Q: What is the target?

A: It is a Ruminococcus protein annotated as containing a putative Se/S carrier protein-like domain, and the sequence used may be just one domain of it. The binder is a nanobody.

Q: Here are the starting sequences, each numbered sequentially along its chain.

Target: MTTTIAMPSLTHAMKGQKVLQAAGYHTQVHKTKQGNAQGCGYSLQVQAGAASVLRLLEQSAVPFLSYTEE

Nanobody: QVKLQQSGGGLVQPGGSLRLSCAASESIASAILMGWYRQAPGNQRELVATIFKNSFINYADSVKGRFTISRDNAKNTVYLQMNNLEPGDTAVYYCNLLRYDDDDDVDGYWGQGTQVTVSS

A model of the two together, with the target as the first chain:
């Protein structure tokens, strides 16, 4: 199961990656095809279900824009 | 630097129970999260159970109803009670603690690992 999370900036994506990696999640930062008004063109890809991932980001005060779970 | 000392584990028959403990060298009251992860041979490490500072608990689907995470802030210890164990639970179990450091950066700490083997 994989969760992809749109991030507000590269800085937030890097912080989110550090938080998730410190908690043992397999996490990568990707540059998306096109940045727009909703995002800066960066996302986190996490090999986990969304519930645990989003809770951790919220508890760590790392903002995110949206997510998809596959 | 937080040191996590794990205890418990071992060999048990299917249907048996074990309790894992993880004692931290510092207070756990302010930790973002404490949790248990496991890694079976040939597999990636996977989440088993986490308990957050606000006491929200998250379990992997494969262990719900059989495992219970708890903590004792006075003893700086987190526990994993594992009931009705199955051969698929065989793995090395790792304790994890996540907290902010003095600069509001995030530090993660891991215990040494303990083997749990479920075999007839």
């Amino acid at each position: 199961m994989t969760t992809t999370i749109a991030m507000p900036s590269l800085t937030h994506a890097m912080k989110g990656q550090k938080v998730l990696q410190a908690a043992g999640y397999h996490t990568q930062v990707h540059k998306t095809k096109q940045g727009n008004a909703q995002g800066c063109g960066y996302s986190l890809q996490v090999q986990a279900g969304a519930a645990s991932v989003l809770r951790l980001l919220e508890q760590s005060a790392v903002p995110f824009l949206s997510y998809t779970e596959e | 630097q937080v040191k996590l000392q794990q205890s418990g584990g071992g060999l048990v028959q299917p249907g048996g129970s074990l309790r894992l403990s993880c004692a931290a060298s510092e207070s756990i009251a302010s930790a973002i999260l404490m949790g248990w992860y496991r890694q079976a041979p040939g597999n990636q490490r996977e989440l088993v159970a986490t308990i957050f500072k606000n006491s929200f608990i998250n379990y992997a689907d494969s262990v719900k109803g059989r495992f219970t995470i708890s903590r004792d802030n006075a003893k700086n210890t987190v526990y994993l009670q594992m009931n009705n164990l199955e051969p698929g639970d065989t793995a090395v179990y790792y304790c994890n603690l996540l907290r902010y450091d003095d600069d509001d950066d995030v530090d993660g700490y891991w215990g040494q690992g303990t083997q749990v083997t479920v075999s007839s």

Where is the site?

A: It spans two helical stretches of the target, K18 to A23 and A51 to S60, with neighbouring loop residues G24, Y25, H26 and A61. Every structure and outcome here is computed, and no binding has been measured. Each variant is built on the running best, initially the starting design, and compared with it.

Q: Take N to R at position 96, in CDR3, where the asparagine hydrogen-bonds to the backbone of target A22. Is this variant predicted to bind more strongly?

A: No, it is predicted to bind far more weakly, and the edit is dropped. No reliable placement emerges. Arginine is probably too long for a spot where a short side chain meets the target's backbone.

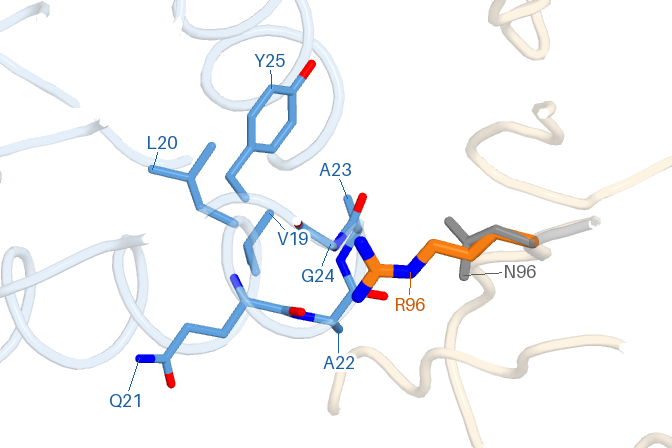
N to R at position 96, overlaid on the earlier pose near target A22 and A23, with the old side chain gray, the new one orange and target residues blue. Throughout, dashed lines are the polar contacts of just the one model drawn; the description keeps to bonds found in a majority of the models.

Q: Binder D105, in CDR3, lies against target K18 and forms a salt bridge with it. In the model, does D to L at position 105 tighten or loosen the complex?

A: It loosens the modelled complex greatly and is discarded. The binding arrangement becomes uncertain, plausibly because leucine cannot pair with the lysine's charge.

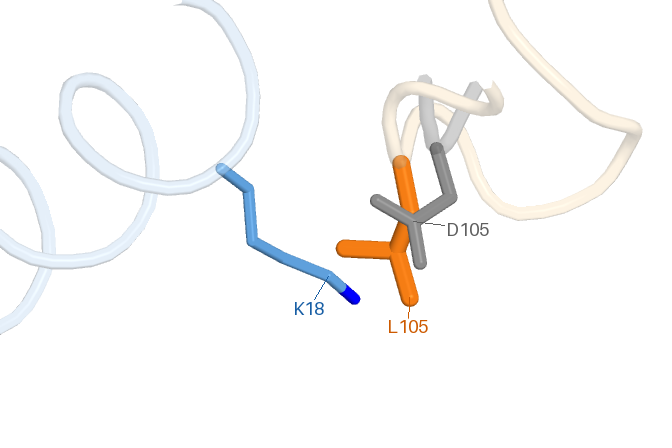
D to L at position 105, beside target K18.

Q: Consider I to M at position 32, N to Y at 96, V to E at 106 and G to I at 108. The old residues respectively touch target Q59, bond to A22, touch V19 and graze A22. What would you expect for binding?

A: A severe weakening is predicted, so none is kept. The nanobody has no dependable position. Crowding near A22 or a charge against hydrophobic V19 could be responsible, but the edits cannot be separated.

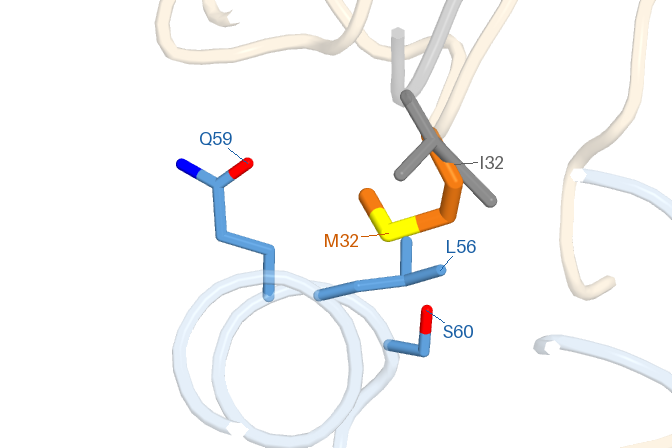
I to M at position 32, with target L56, Q59 and S60.

Q: Would D to K at position 105, replacing the acidic partner of target K18, disrupt binding?

A: Yes, predicted binding is badly disrupted, with no trustworthy pose, and aspartate stays. Lysine would face a like charge. Since neutral leucine also fares poorly, losing the acid may be the shared problem.

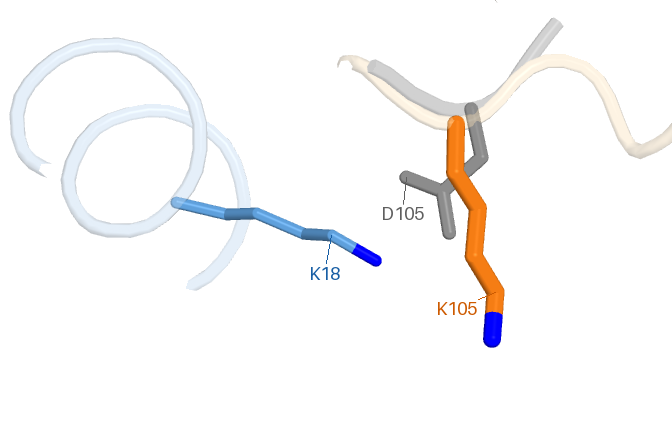
D to K at position 105, overlaid on the earlier pose beside target K18.

Q: Binder Y100, in CDR3, rests on target S60 and hydrogen-bonds to its backbone. Is the variant with Y to F at position 100 predicted to bind more strongly?

A: No, it is predicted to bind much more weakly and is set aside. The model cannot place it with confidence. Phenylalanine removes the hydroxyl and offers nothing in exchange, which may leave the loop poorly anchored.

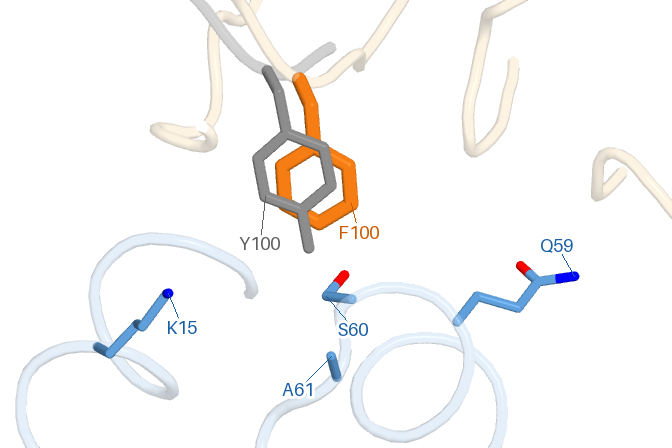
Y to F at position 100, near target Q59, S60 and A61.

Q: Now combine N to D at position 58, L to V at 98, R to A at 99 and D to G at 104. N58, in CDR2, touches target S52. In CDR3, L98 touches target A22, A23 and L56, R99 has no steady partner, and D104 brushes K15. Does the modelled complex tighten or loosen?

A: The modelled complex tightens greatly, and this variant becomes the running best. D58 adds a hydrogen bond to S52, V98 keeps only A23, and A99 and G104 make no lasting contact. Binder L33 now meets target A23 and L56, while binder F52 trades Q59 for S52. Y100 loses its bond to S60, and D105 no longer lies against K18. The smaller valine may let the surfaces settle differently, but no single edit can be credited from this variant.

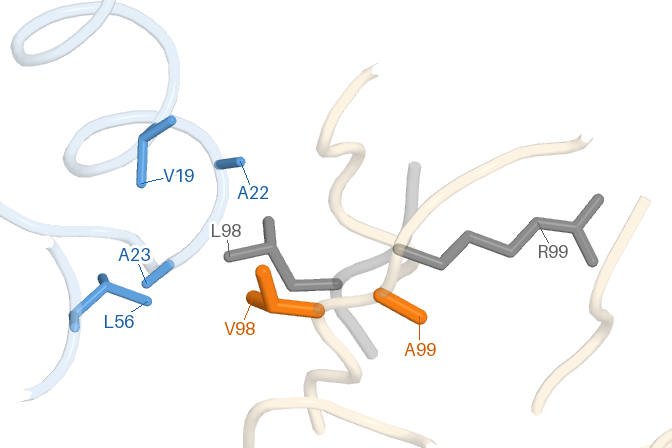
L to V at position 98 and R to A at 99, with target V19, A22, A23 and L56.

Q: What would you expect from F to H at position 52, N to S at 54, F to W at 56 and N to R at 96? In CDR2, F52 covers target S52, R55 and L56, N54 grazes Q59, and F56 lies against R55. N96 bonds to A22 and touches A23.

A: Binding is predicted to be far weaker, with no settled pose, so all are dropped. Arginine at 96 is damaging alone in the starting design and may suffice to explain this.

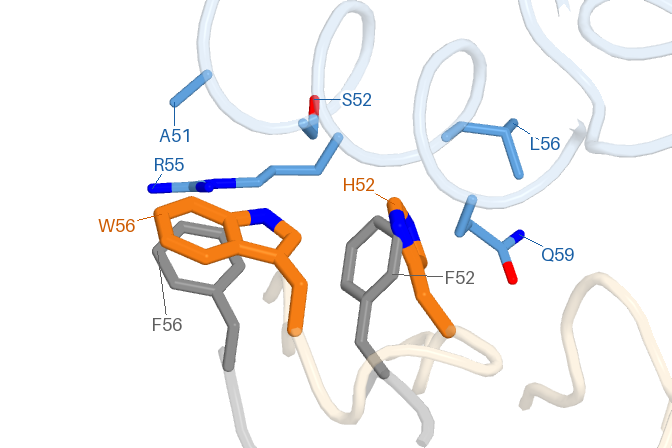
F to H at position 52 and F to W at 56, with target S52, R55, L56 and Q59.

Q: Binder G108, in CDR3, only just reaches target A22. Would G to L at position 108 disrupt binding?

A: Yes, severely in the prediction, so glycine remains. No convincing complex forms. There may be no room for a side chain, or the loop may need glycine's flexibility.

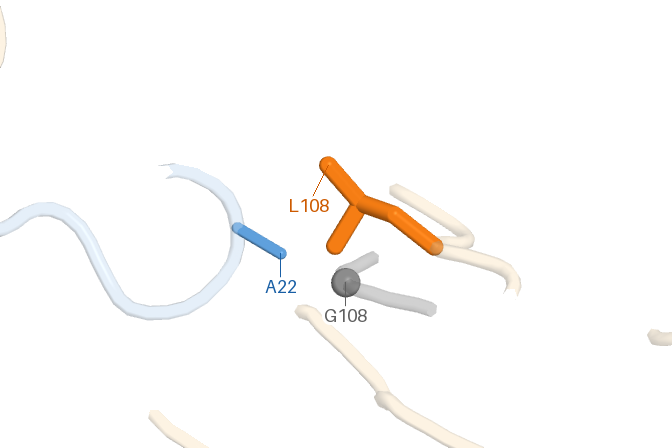
G to L at position 108, beside target A22.

Q: Binder D58 touches target S52 and hydrogen-bonds to it. Is the variant with D to G at position 58 predicted to bind more strongly?

A: No, its predicted binding is far weaker, and it is discarded. Glycine makes no steady contact. Binder V98 gains target A22 and Y100 regains its bond to S60, while W110 loses A23. The result suggests that the side chain at 58 is an important anchor.

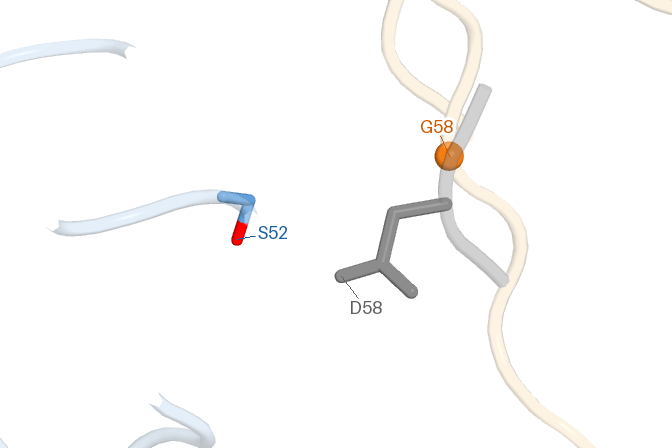
D to G at position 58, beside target S52.

Q: Binder F56 lies against target R55. In the model, does F to W at position 56 tighten or loosen the complex?

A: It loosens the modelled complex, so phenylalanine stays. Tryptophan still meets R55, and binder V98 gains target A22, but L33 loses A23. The larger ring may shift how the nanobody sits.

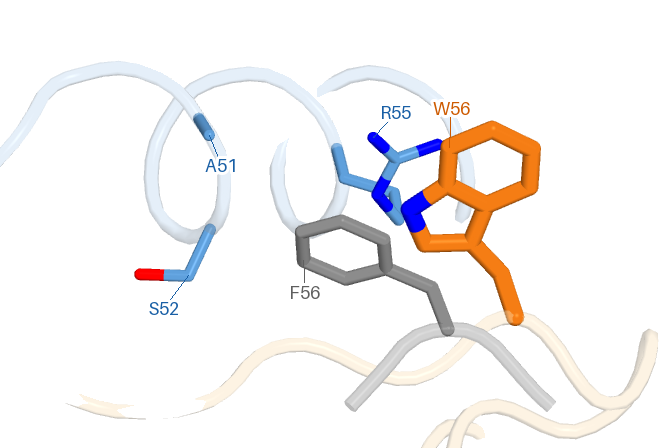
F to W at position 56, with target A51, S52 and R55.

Q: In the running best, binder Y100 hydrogen-bonds to the backbone of target Q59. What would you expect Y to W at position 100 to do?

A: It is expected to strengthen binding, and this becomes the running best. Tryptophan gives up that bond but lies across target S60 and A61. Its broad ring may repay the loss of the hydroxyl with extra surface, which the smaller phenylalanine could not offer.

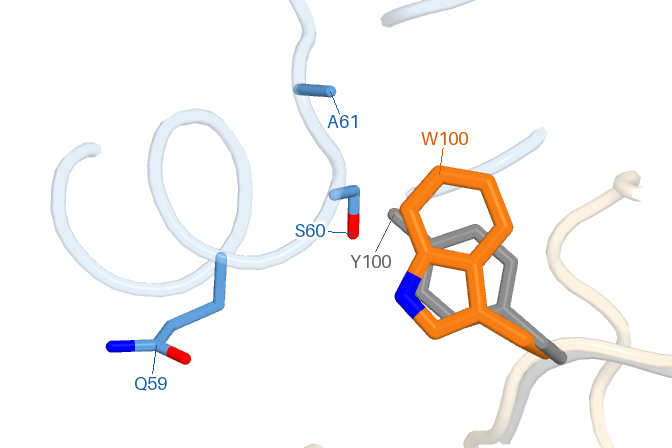
Y to W at position 100, with target Q59, S60 and A61.

Q: Binder F56 now touches target A51 as well as R55. Would F to I at position 56 disrupt binding?

A: Yes, predicted binding weakens, and the edit is left behind. Isoleucine keeps only R55. Binder D58 gains a salt bridge to R55, but L33 loses target A23 and framework R45 loses a backbone hydrogen bond to target H26, among other shifts. A branched chain probably fits against the arginine less well than a flat ring.

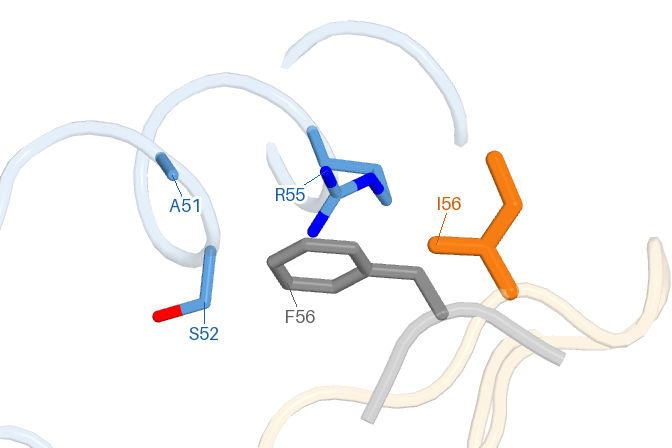
F to I at position 56, with target A51, S52 and R55.

Q: Binder S55, in CDR2, has no steady contact with the target. Is the variant with S to G at position 55 predicted to bind more strongly?

A: No, it appears comparable in the prediction, and the running best keeps serine. Glycine makes no contact either, so the interface seems to depend little on this side chain.

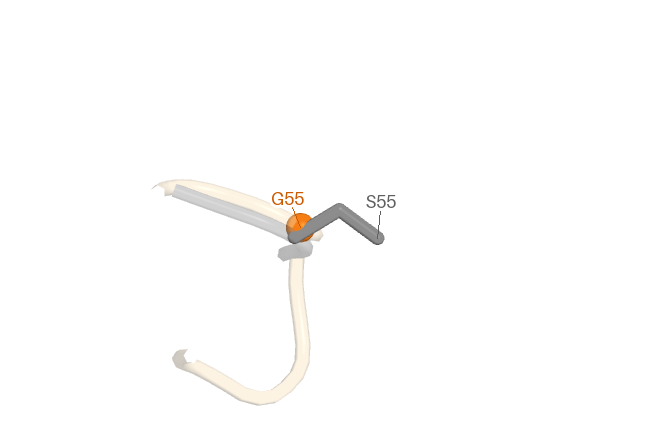
S to G at position 55, with no target residue close enough to draw.

Q: Binder L33, in CDR1, sits against target A23 and L56. In the model, does L to W at position 33 tighten or loosen the complex?

A: It loosens the modelled complex greatly and is not kept. Tryptophan retains both partners and adds target Y25 and S52. However, binder Q44 and R45 lose target H26, and W100 loses A61. Extra bulk in the middle may pry the edges apart.

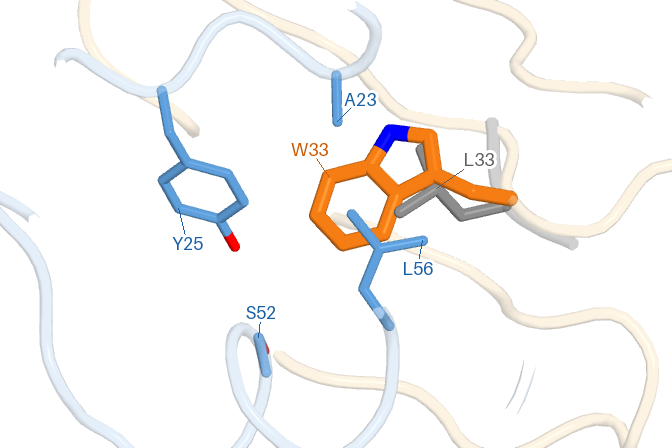
L to W at position 33, with target A23, Y25, S52 and L56.

Q: Binder F52 covers target S52, R55 and L56. What would you expect from F to W at position 52?

A: Binding is predicted to weaken, so phenylalanine is retained. Tryptophan trades target S52 for Q59. Salt bridges appear from binder D58 to target R55 and from D107 to K18, but L33 loses A23 and L56, and R45 loses H26. The bigger ring seems to displace the hydrophobic centre.

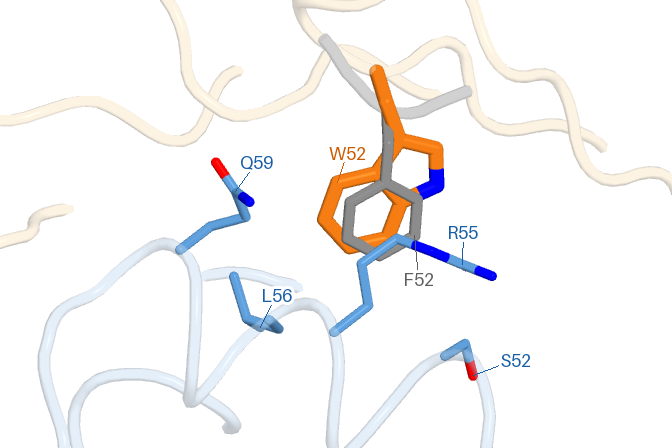
F to W at position 52, with target S52, R55, L56 and Q59.

Q: Take I to W at position 32, F to Y at 56, W to I at 100 and V to I at 106. I32 touches target Q59 and S60, F56 touches A51 and R55, W100 touches S60 and A61, and V106 touches V19 and S60. Would these edits disrupt binding?

A: Yes, predicted binding suffers heavily, and none is carried forward. The pose is unresolved. Losing the broad ring at 100 is a plausible cause, though this variant cannot isolate it.

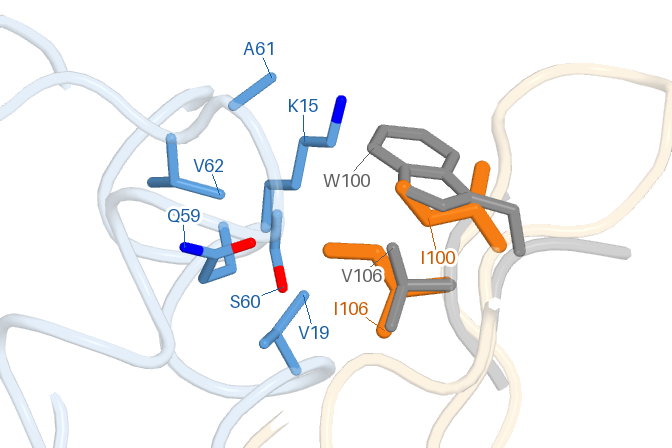
V to I at position 106 and W to I at 100, overlaid on the earlier pose near target V19, S60 and A61.

Q: Is the variant with M in place of F at position 56, beside target A51 and R55, predicted to bind more strongly?

A: No, its computed binding is much weaker, and it is dropped. Methionine keeps only R55. Binder D58 and D105 gain salt bridges, but L33 loses target A23, and Q44 and R45 lose H26. Taken with tryptophan and isoleucine, this suggests that both the size and the flatness of phenylalanine matter.

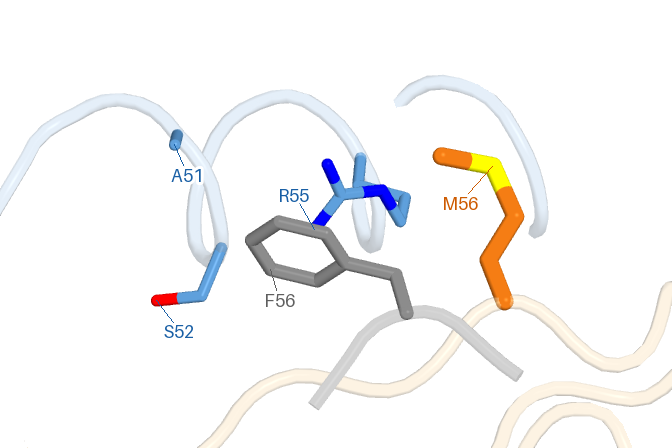
F to M at position 56, with target A51, S52 and R55.

Q: Binder N54, in CDR2, now skims target R55. In the model, does N to D at position 54 tighten or loosen the complex?

A: It tightens the modelled complex and becomes the running best. Aspartate forms a salt bridge with R55 and a hydrogen bond to target Q59, and binder D105 again pairs with K18. It probably helps by adding a complementary charge with almost no change in size.

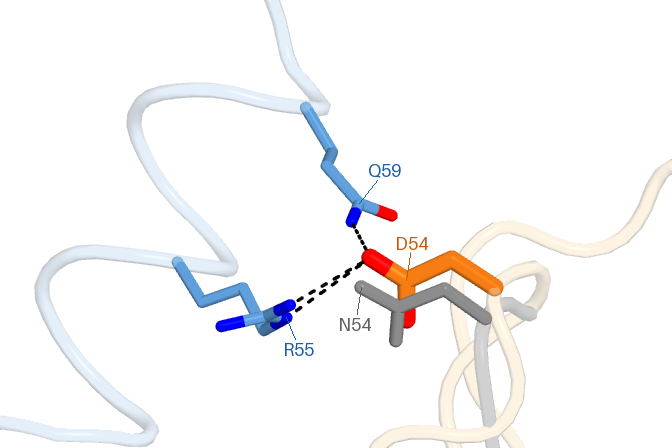
N to D at position 54, with target R55 and Q59.

Q: Which design is best overall?

A: That last variant, which has a confidently modelled interface and is predicted to bind far better than the start. It carries D54, D58, V98, A99, W100 and G104.

Final design: QVKLQQSGGGLVQPGGSLRLSCAASESIASAILMGWYRQAPGNQRELVATIFKDSFIDYADSVKGRFTISRDNAKNTVYLQMNNLEPGDTAVYYCNLVAWDDDGDVDGYWGQGTQVTVSS

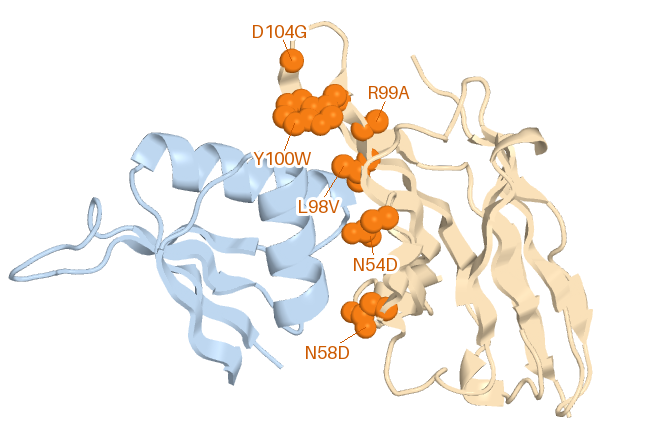
The whole final complex, with the target pale blue, the binder pale orange and side chains that differ from the start as orange spheres.

Q: What does this target want from a binder?

A: The predictions favor a close-fitting centre around target A22, A23 and L56, with moderate hydrophobic side chains at binder positions 33 and 98, a short hydrogen-bonding N96 and glycine at 108. Framework Y37, R45 and W110 hold the stretch from target A23 to H26, though none is varied here.

Around that centre, they favor phenylalanines at binder positions 52 and 56 against target R55, and a broad tryptophan at 100 over S60 and A61. Aspartates suit the polar rim, with 54 facing target R55 and Q59, 58 facing S52, and 105 facing K18.

They disfavor extra bulk at 33, 52, 56, 96 and 108, a non-aromatic chain at 56, and removing the acid at 58 or 105. New salt bridges elsewhere do not appear to make up for a disturbed fit at the centre.